User: The target is adenylate kinase from Prochlorococcus marinus: MKKHILFLGAPGAGKGTQAELISQSNSYLHLSTGELLRKEIEMNTALGIQVKDIMNRGELVSDELVLKIVRQNLVKDNKGWILDGYPRNLSQANSLNEVLNEINQPLELVFYLDIPEEVLIKRLLLRGRKDDTEETIRTRVDIYKKTTEPLIQYFKDLSLIEYIDADRDLKTISSDIKQKMA

The starting design is a 94-residue minibinder: GLEELLRRLRRIRRRVREILREGLTEDSERELDRFRSQLYRILYELMEYAEDEEKRELFKRARRVFKETASMLFSPRDVEDFMMGGGPFSDSDQ

The two are predicted to dock like this:
């Protein structure tokens, strides 16, 4: 059973939903980096205060801080984990691998949730950001594809990537993912 | 370059402020939608400079103007996503 999992997929592909379903059934940690940062802020931890201050100044939360939160969650005992939302580019992927190697928890499998663009657009018009239009959605999807192409190749070169047809019902997708984790 | 991105951001910020001051019309709402698309592209282009030590102060300034402009165009949650990851897509696909 693979224990160290990364999910990739365009907005609307269902990454978070699938990561949560699989993590619950396997008692794995679901690590959504955005949600981890929000939780630190909500709990007023030292790290949360630092992150809130950075964002209030209009600055970008650094990869160092994101990786610090990932490390904090992964040094605890766990049965396995699914990472979602990071990395988003090659520089981040390299930095993530360095951290994961340091804690002896290297990535074992990367799932790319693959779905036709026109299906993504329909989903995002119904369930996307409040102010999304077809134009903004196509812009978001285009940028995701450009950003993700080198990242997919990076993980393909490491023999870690598995494609999942995400234009299917939730149970079929989950079943496929679980089978490939075995 | 980064100087050009900052000029584009300031131009958009100025125009968005004007629209909001004057009140929304059908034409100006479409103009705001175009600005939203432009901000997604600018966010992506800004990522190139995140590790540039020589332009660090200019980058911080551009990010501040971006945050201010985005706050007039996007929800608070969307603006948080932009500050946390920098990309045009959310961590959990929301």
């Amino acid at each position: 059973m693979k224990k160290h999992i990364l999910f990739l997929g365009a907005p609307g592909a269902g990454k978070g939903t699938q990561a949560e379903l699989i993590s619950q059934s396997n008692s794995y940690l679901h690590l959504s980096t955005g949600e981890l940062l929000r939780k630190e802020i909500e709990m007023n931890t030292a790290l949360g205060i630092q992150v809130k201050d950075i964002m209030n100044r209009g600055e970008l939360v650094s990869d160092e801080l994101v990786l610090k939160i990932v490390r904090q969650n992964l040094v605890k005992d766990n049965k396995g984990w699914i990472l979602d939302g990071y990395p988003r580019n090659l520089s981040q992927a390299n930095s993530l691998n360095e951290v994961l190697n340091e804690i002896n928890q290297p990535l074992e499998l990367v799932f790319y949730l693959d779905i036709p663009e026109e299906v993504l657009i329909k989903r995002l018009l119904l369930r996307g950001r409040k102010d999304d239009t077809e134009e903004t959605i196509r812009t978001r999807v285009d940028i995701y594809k450009k950003t993700t192409e080198p990242l997919i190749q990076y993980f393909k070169d490491l023999s870690l990537i598995e494609y999942i047809d995400a234009d299917r019902d939730l149970k079929t997708i989950s079943s496929d993912i679980k089978q490939k984790m075995a | 370059g980064l100087e050009e991105l900052l000029r584009r951001l300031r131009r958009i910020r100025r125009r968005v402020r004007e629209i909001l001051r004057e009140g929304l019309t059908e034409d100006s709402e479409r103009e705001l939608d175009r600005f939203r698309s432009q901000l997604y592209r600018i966010l992506y282009e800004l990522m190139e400079y995140a590790e540039d030590e020589e332009k660090r102060e200019l980058f911080k300034r551009a990010r501040r103007v971006f945050k201010e402009t985005a706050s007039m165009l996007f929800s608070p949650r969307d603006v948080e996503d932009f500050m946390m990851g920098g990309g045009p897509f959310s961590d959990s696909d929301q």

Where does it sit?

Reply: Its second helix lies along the target's Arg129 to Ile143, its third meets Gly58 to Leu60, and its fourth covers Leu37, Arg38 and Met55. Its tail reaches the target's Arg88 and Tyr144. All structures and binding effects here are computed, with none tested by experiment.

User: Up, down or flat: binding with arginine in place of Lys60, valine in place of Asp78 and leucine in place of Phe89?

Reply: Slightly up, by prediction, so this mutant becomes the parent for further mutations. Arg60 forms a salt bridge with target Glu59, Val78 gives up one with target Arg129, and Leu89 loses target Thr147. No single mutation can take the credit.

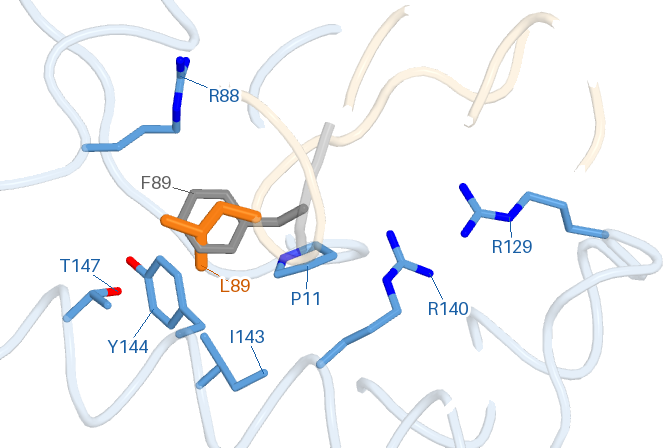
Leucine (orange) in place of Phe89 (gray), with target residues including Arg88, Tyr144 and Thr147 (blue). Here and below, any dashes link polar atoms that lie close in one sampled model; the text counts only contacts that most of the models share.

User: Would arginine in place of Ser37 and proline in place of Ser75 raise or lower binding?

Reply: Raise it, the prediction says, and both carry forward. The longer Arg37 pairs with target Glu135 and reaches Thr136 and Thr139. Pro75 rests against target Asp131, where serine made a backbone hydrogen bond. Either could contribute.

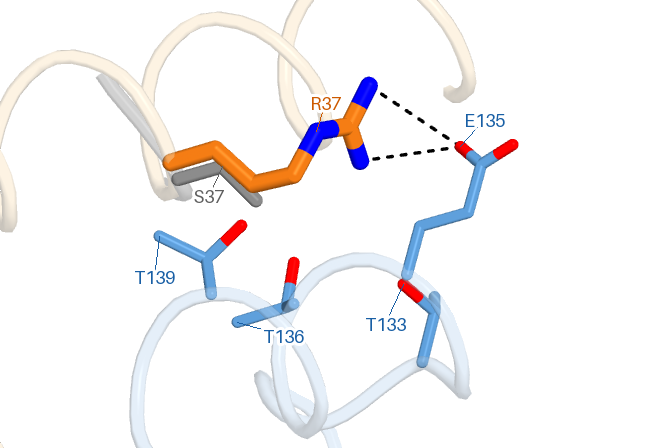
Arginine in place of Ser37, beside target Glu135, Thr136 and Thr139.

User: Any penalty from arginine in place of Lys67, lysine in place of Phe74 and aspartate in place of Gly86?

Reply: Yes, a large predicted penalty, so the parent stays. Lys67 donates hydrogen bonds to the target's backbone at Met55 and Asn56, Phe74 leans on target Asp131, and Gly86 grazes target Arg88. The mutant cannot be placed reliably, leaving the cause unclear.

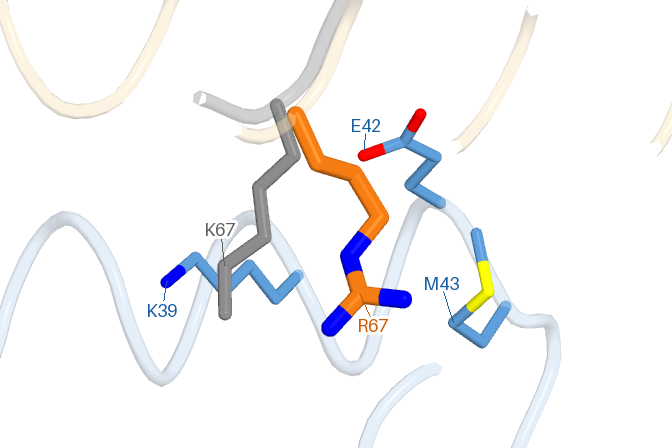
Arginine in place of Lys67, with the old binder overlaid on the new pose near target Lys39, Glu42 and Met43.

User: Do methionine in place of Arg63 and alanine in place of Pro88 favor or disfavor binding?

Reply: They slightly favor predicted binding, making this the new parent. Met63 keeps arginine's contact with target Leu60, and a nonpolar side chain plausibly suits that leucine better. Ala88 largely withdraws from target Arg140 and Ile143, while binder Phe59 and Arg64 pick up target Leu60 and Gly58, respectively.

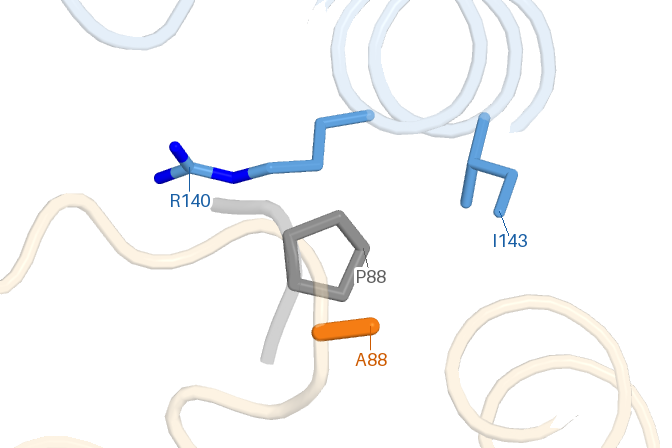
Alanine in place of Pro88, near target Arg140 and Ile143.

User: Could valine in place of Met83 and methionine in place of Leu89 give a tighter hold?

Reply: No, the modeled hold stays similar, and neither is kept. Val83 loses target Gly58 and Glu59 but retains Met55 and the backbone bond to Val61. Met89 adds target Arg88 and Thr147, perhaps compensating.

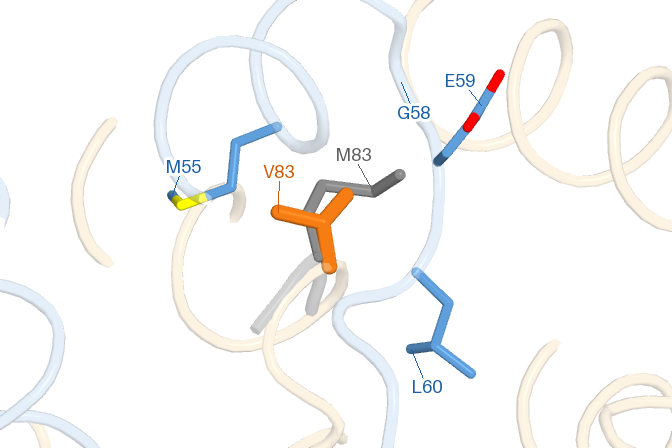
Valine in place of Met83, near target Met55, Gly58 and Glu59.

User: Up, down or flat with serine in place of Arg37 and lysine in place of Arg60?

Reply: Flat, as computed, so the parent stands. Ser37 trades some of arginine's packing for hydrogen bonds to target Thr136, and Lys60 still touches target Glu59. Both restore starting residues, suggesting neither arginine is essential.

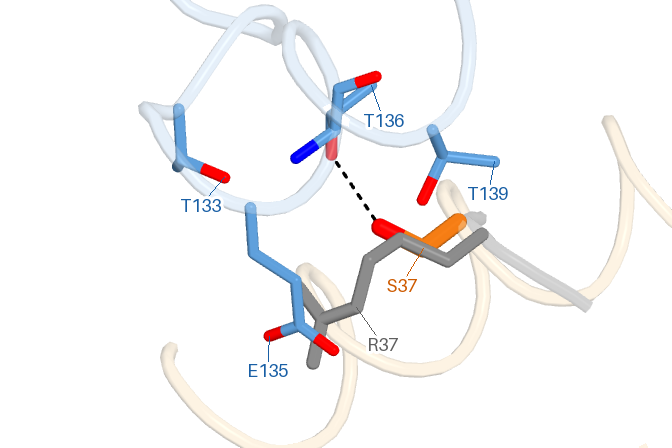
Serine in place of Arg37, beside target Glu135, Thr136 and Thr139.

User: Would histidine in place of Arg37 and glutamate in place of Ser92 raise or lower binding?

Reply: They are expected to lower it, and are dropped. His37 hydrogen-bonds to target Glu135 and Thr139 but loses Thr136. Glu92 turns a glancing contact with target Arg129 into a salt bridge. These contacts do not readily explain the decline.

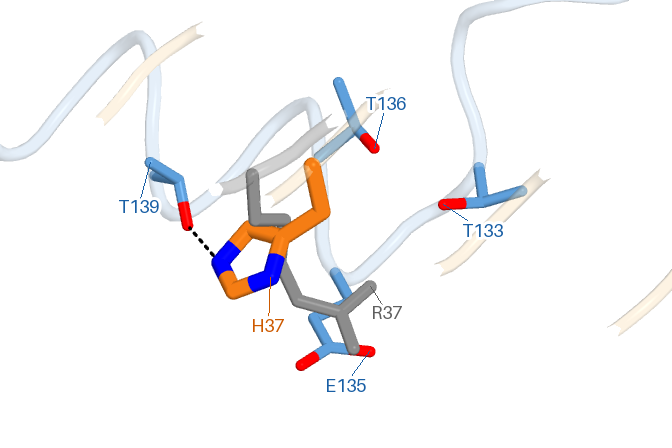
Histidine in place of Arg37, beside target Glu135, Thr136 and Thr139.

User: Any penalty from glutamine in place of Tyr44 and lysine in place of Arg64?

Reply: None predicted, and no bonus either, so the parent remains. Gln44 covers target Ile143 and Thr147 as tyrosine does. Lys64 loses the salt bridge to target Glu59 but keeps the backbone bond to Gly58, which requires no particular side chain.

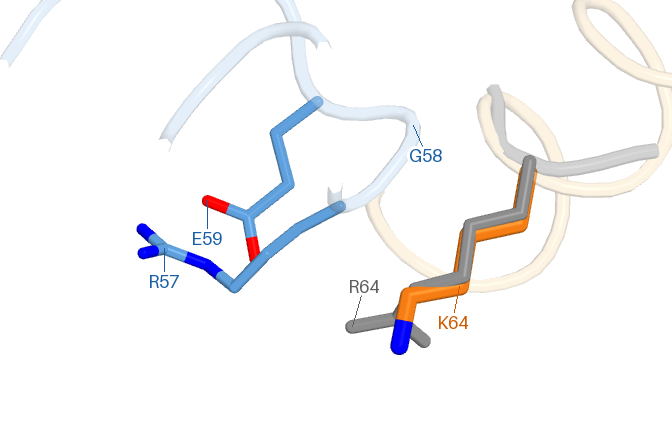
Lysine in place of Arg64, alongside target Arg57, Gly58 and Glu59.

User: Do lysine in place of Arg41 and tyrosine in place of Met84 favor or disfavor binding?

Reply: Neither, by prediction, and the parent is unchanged. Lys41 touches target Thr139 without arginine's hydrogen bond. Tyr84 keeps methionine's contacts with target Leu37, Arg38 and Met55 and adds Gly34, so this patch apparently has room for a ring.

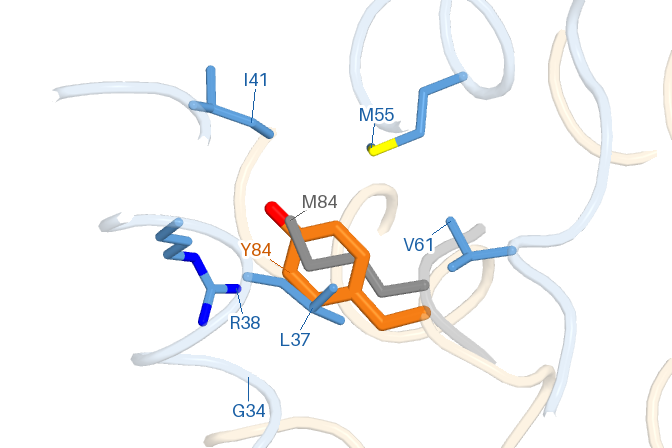
Tyrosine in place of Met84, among target Gly34, Leu37, Arg38 and Met55.

User: Could arginine in place of Glu45 and glycine in place of Pro75 tighten the hold?

Reply: No, the expected hold is similar, and neither carries forward. Position 45 has no lasting target contact with either charge. Gly75 loses proline's contact with target Asp131, which therefore looks dispensable.

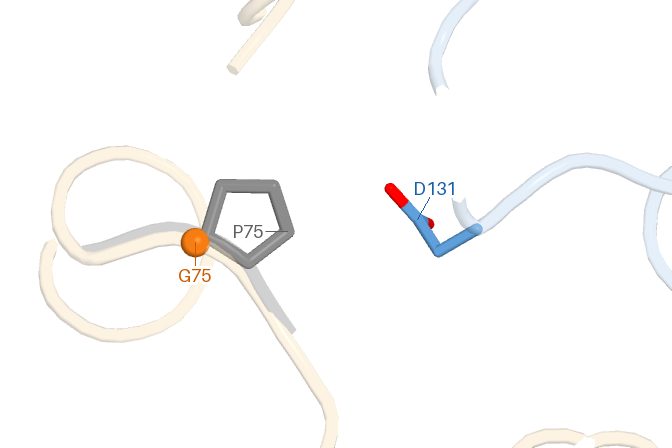
Glycine in place of Pro75, near target Asp131.

User: Up, down or flat with tyrosine in place of Asp33 and aspartate in place of Tyr40?

Reply: Far down in the prediction, so the parent stays. Tyr33 exchanges hydrogen bonds with target Thr133 and Thr136 for ones to the backbone of Lys130 and Asp131. Asp40 gains a salt bridge to target Arg140 but loses tyrosine's bond to Arg129 and packing against Thr136. Charge pairing may be a poor substitute for the ring, though either mutation could be responsible.

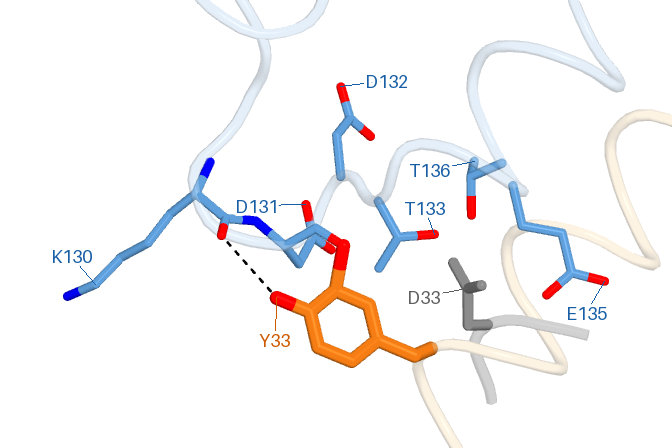
Tyrosine in place of Asp33, near target Lys130, Asp131, Thr133 and Thr136.

User: Would lysine in place of Arg41 and asparagine in place of Met63 raise or lower binding?

Reply: Lower it, as modeled, and both are discarded. The short, polar Asn63 only brushes target Leu60, and binder Met47 loses that leucine too. Lys41 again lacks the bond to target Thr139, but it was tolerated alongside Tyr84, so lost packing around Leu60 is the likelier cause.

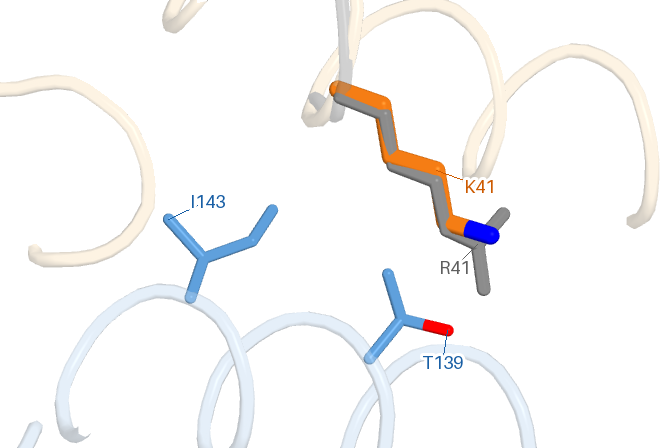
Lysine in place of Arg41, near target Thr139 and Ile143.

User: Any penalty from serine in place of Tyr44, tyrosine in place of Arg77 and tryptophan in place of Asp93?

Reply: No computed penalty or bonus, so the parent stands. Ser44 scarcely reaches target Ile143 and Thr147. Tyr77 loses a salt bridge to target Glu35 but stays against Arg38, while Trp93 loses one to target Arg127 but lies against it and Arg129. Ring packing may offset the losses.

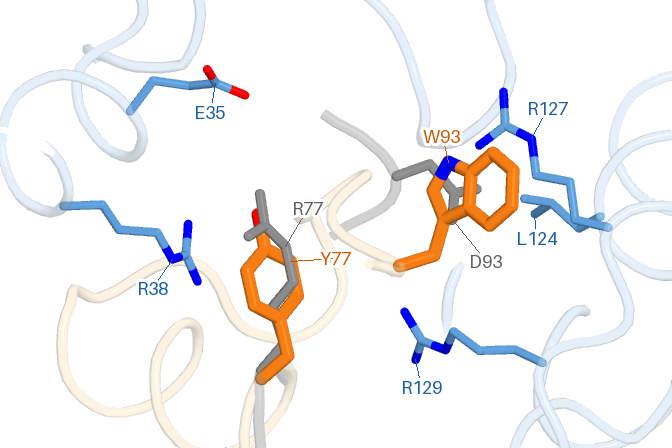
Tyrosine in place of Arg77 and tryptophan in place of Asp93, with target Glu35, Arg38, Arg127 and Arg129.

User: Do aspartate in place of Tyr40, leucine in place of Met84 and glutamate in place of Leu89 favor or disfavor binding?

Reply: They strongly disfavor predicted binding, and none is kept. Leu84 preserves methionine's contacts. Glu89 leaves target Tyr144 for salt bridges with Arg127, Arg129 and Arg140, landing near the like-charged Asp132. Asp40 again loses target Arg129 and Thr136. Its presence in two steep declines casts suspicion on it, without isolating it.

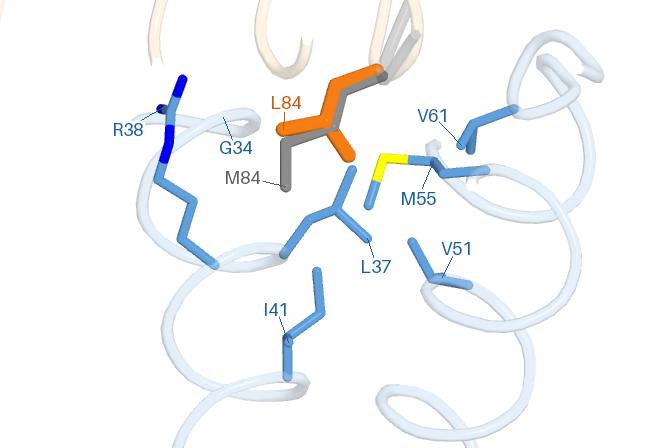
Leucine in place of Met84, among target Leu37, Arg38 and Met55.

User: Which design comes out best, and what does this target want?

Reply: The best carries Arg37, Arg60, Met63, Pro75, Val78, Ala88 and Leu89, and is predicted to bind far better than the start: GLEELLRRLRRIRRRVREILREGLTEDSERELDRFRRQLYRILYELMEYAEDEEKRELFRRAMRVFKETASMLFPPRVVEDFMMGGGALSDSDQ

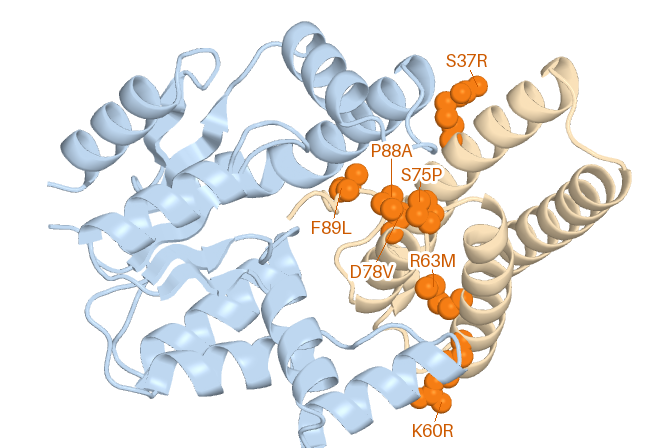
The final complex, with the target pale blue, the binder pale orange and side chains differing from the start as orange spheres.

The predictions favor tyrosine at binder position 40, against target Arg129, Thr136 and Arg140, and aspartate at 33, bonding to target Thr133 and Thr136. They favor a nonpolar side chain at 63 for target Leu60, and accept varied hydrophobic ones at 83 and 84 around target Met55 and at 89 by target Tyr144. Binder Glu80 and Asp81 pair with target Arg38, though neither is varied, while binder positions 44, 45, 75 and 77 look forgiving.

Since the mutations come in groups, the cautions are inferences: avoid aspartate at 40, a short polar residue at 63, and the combination of Arg67, Lys74 and Asp86 in the binder. Above all, avoid assuming that extra salt bridges to this arginine-rich site will improve predicted binding.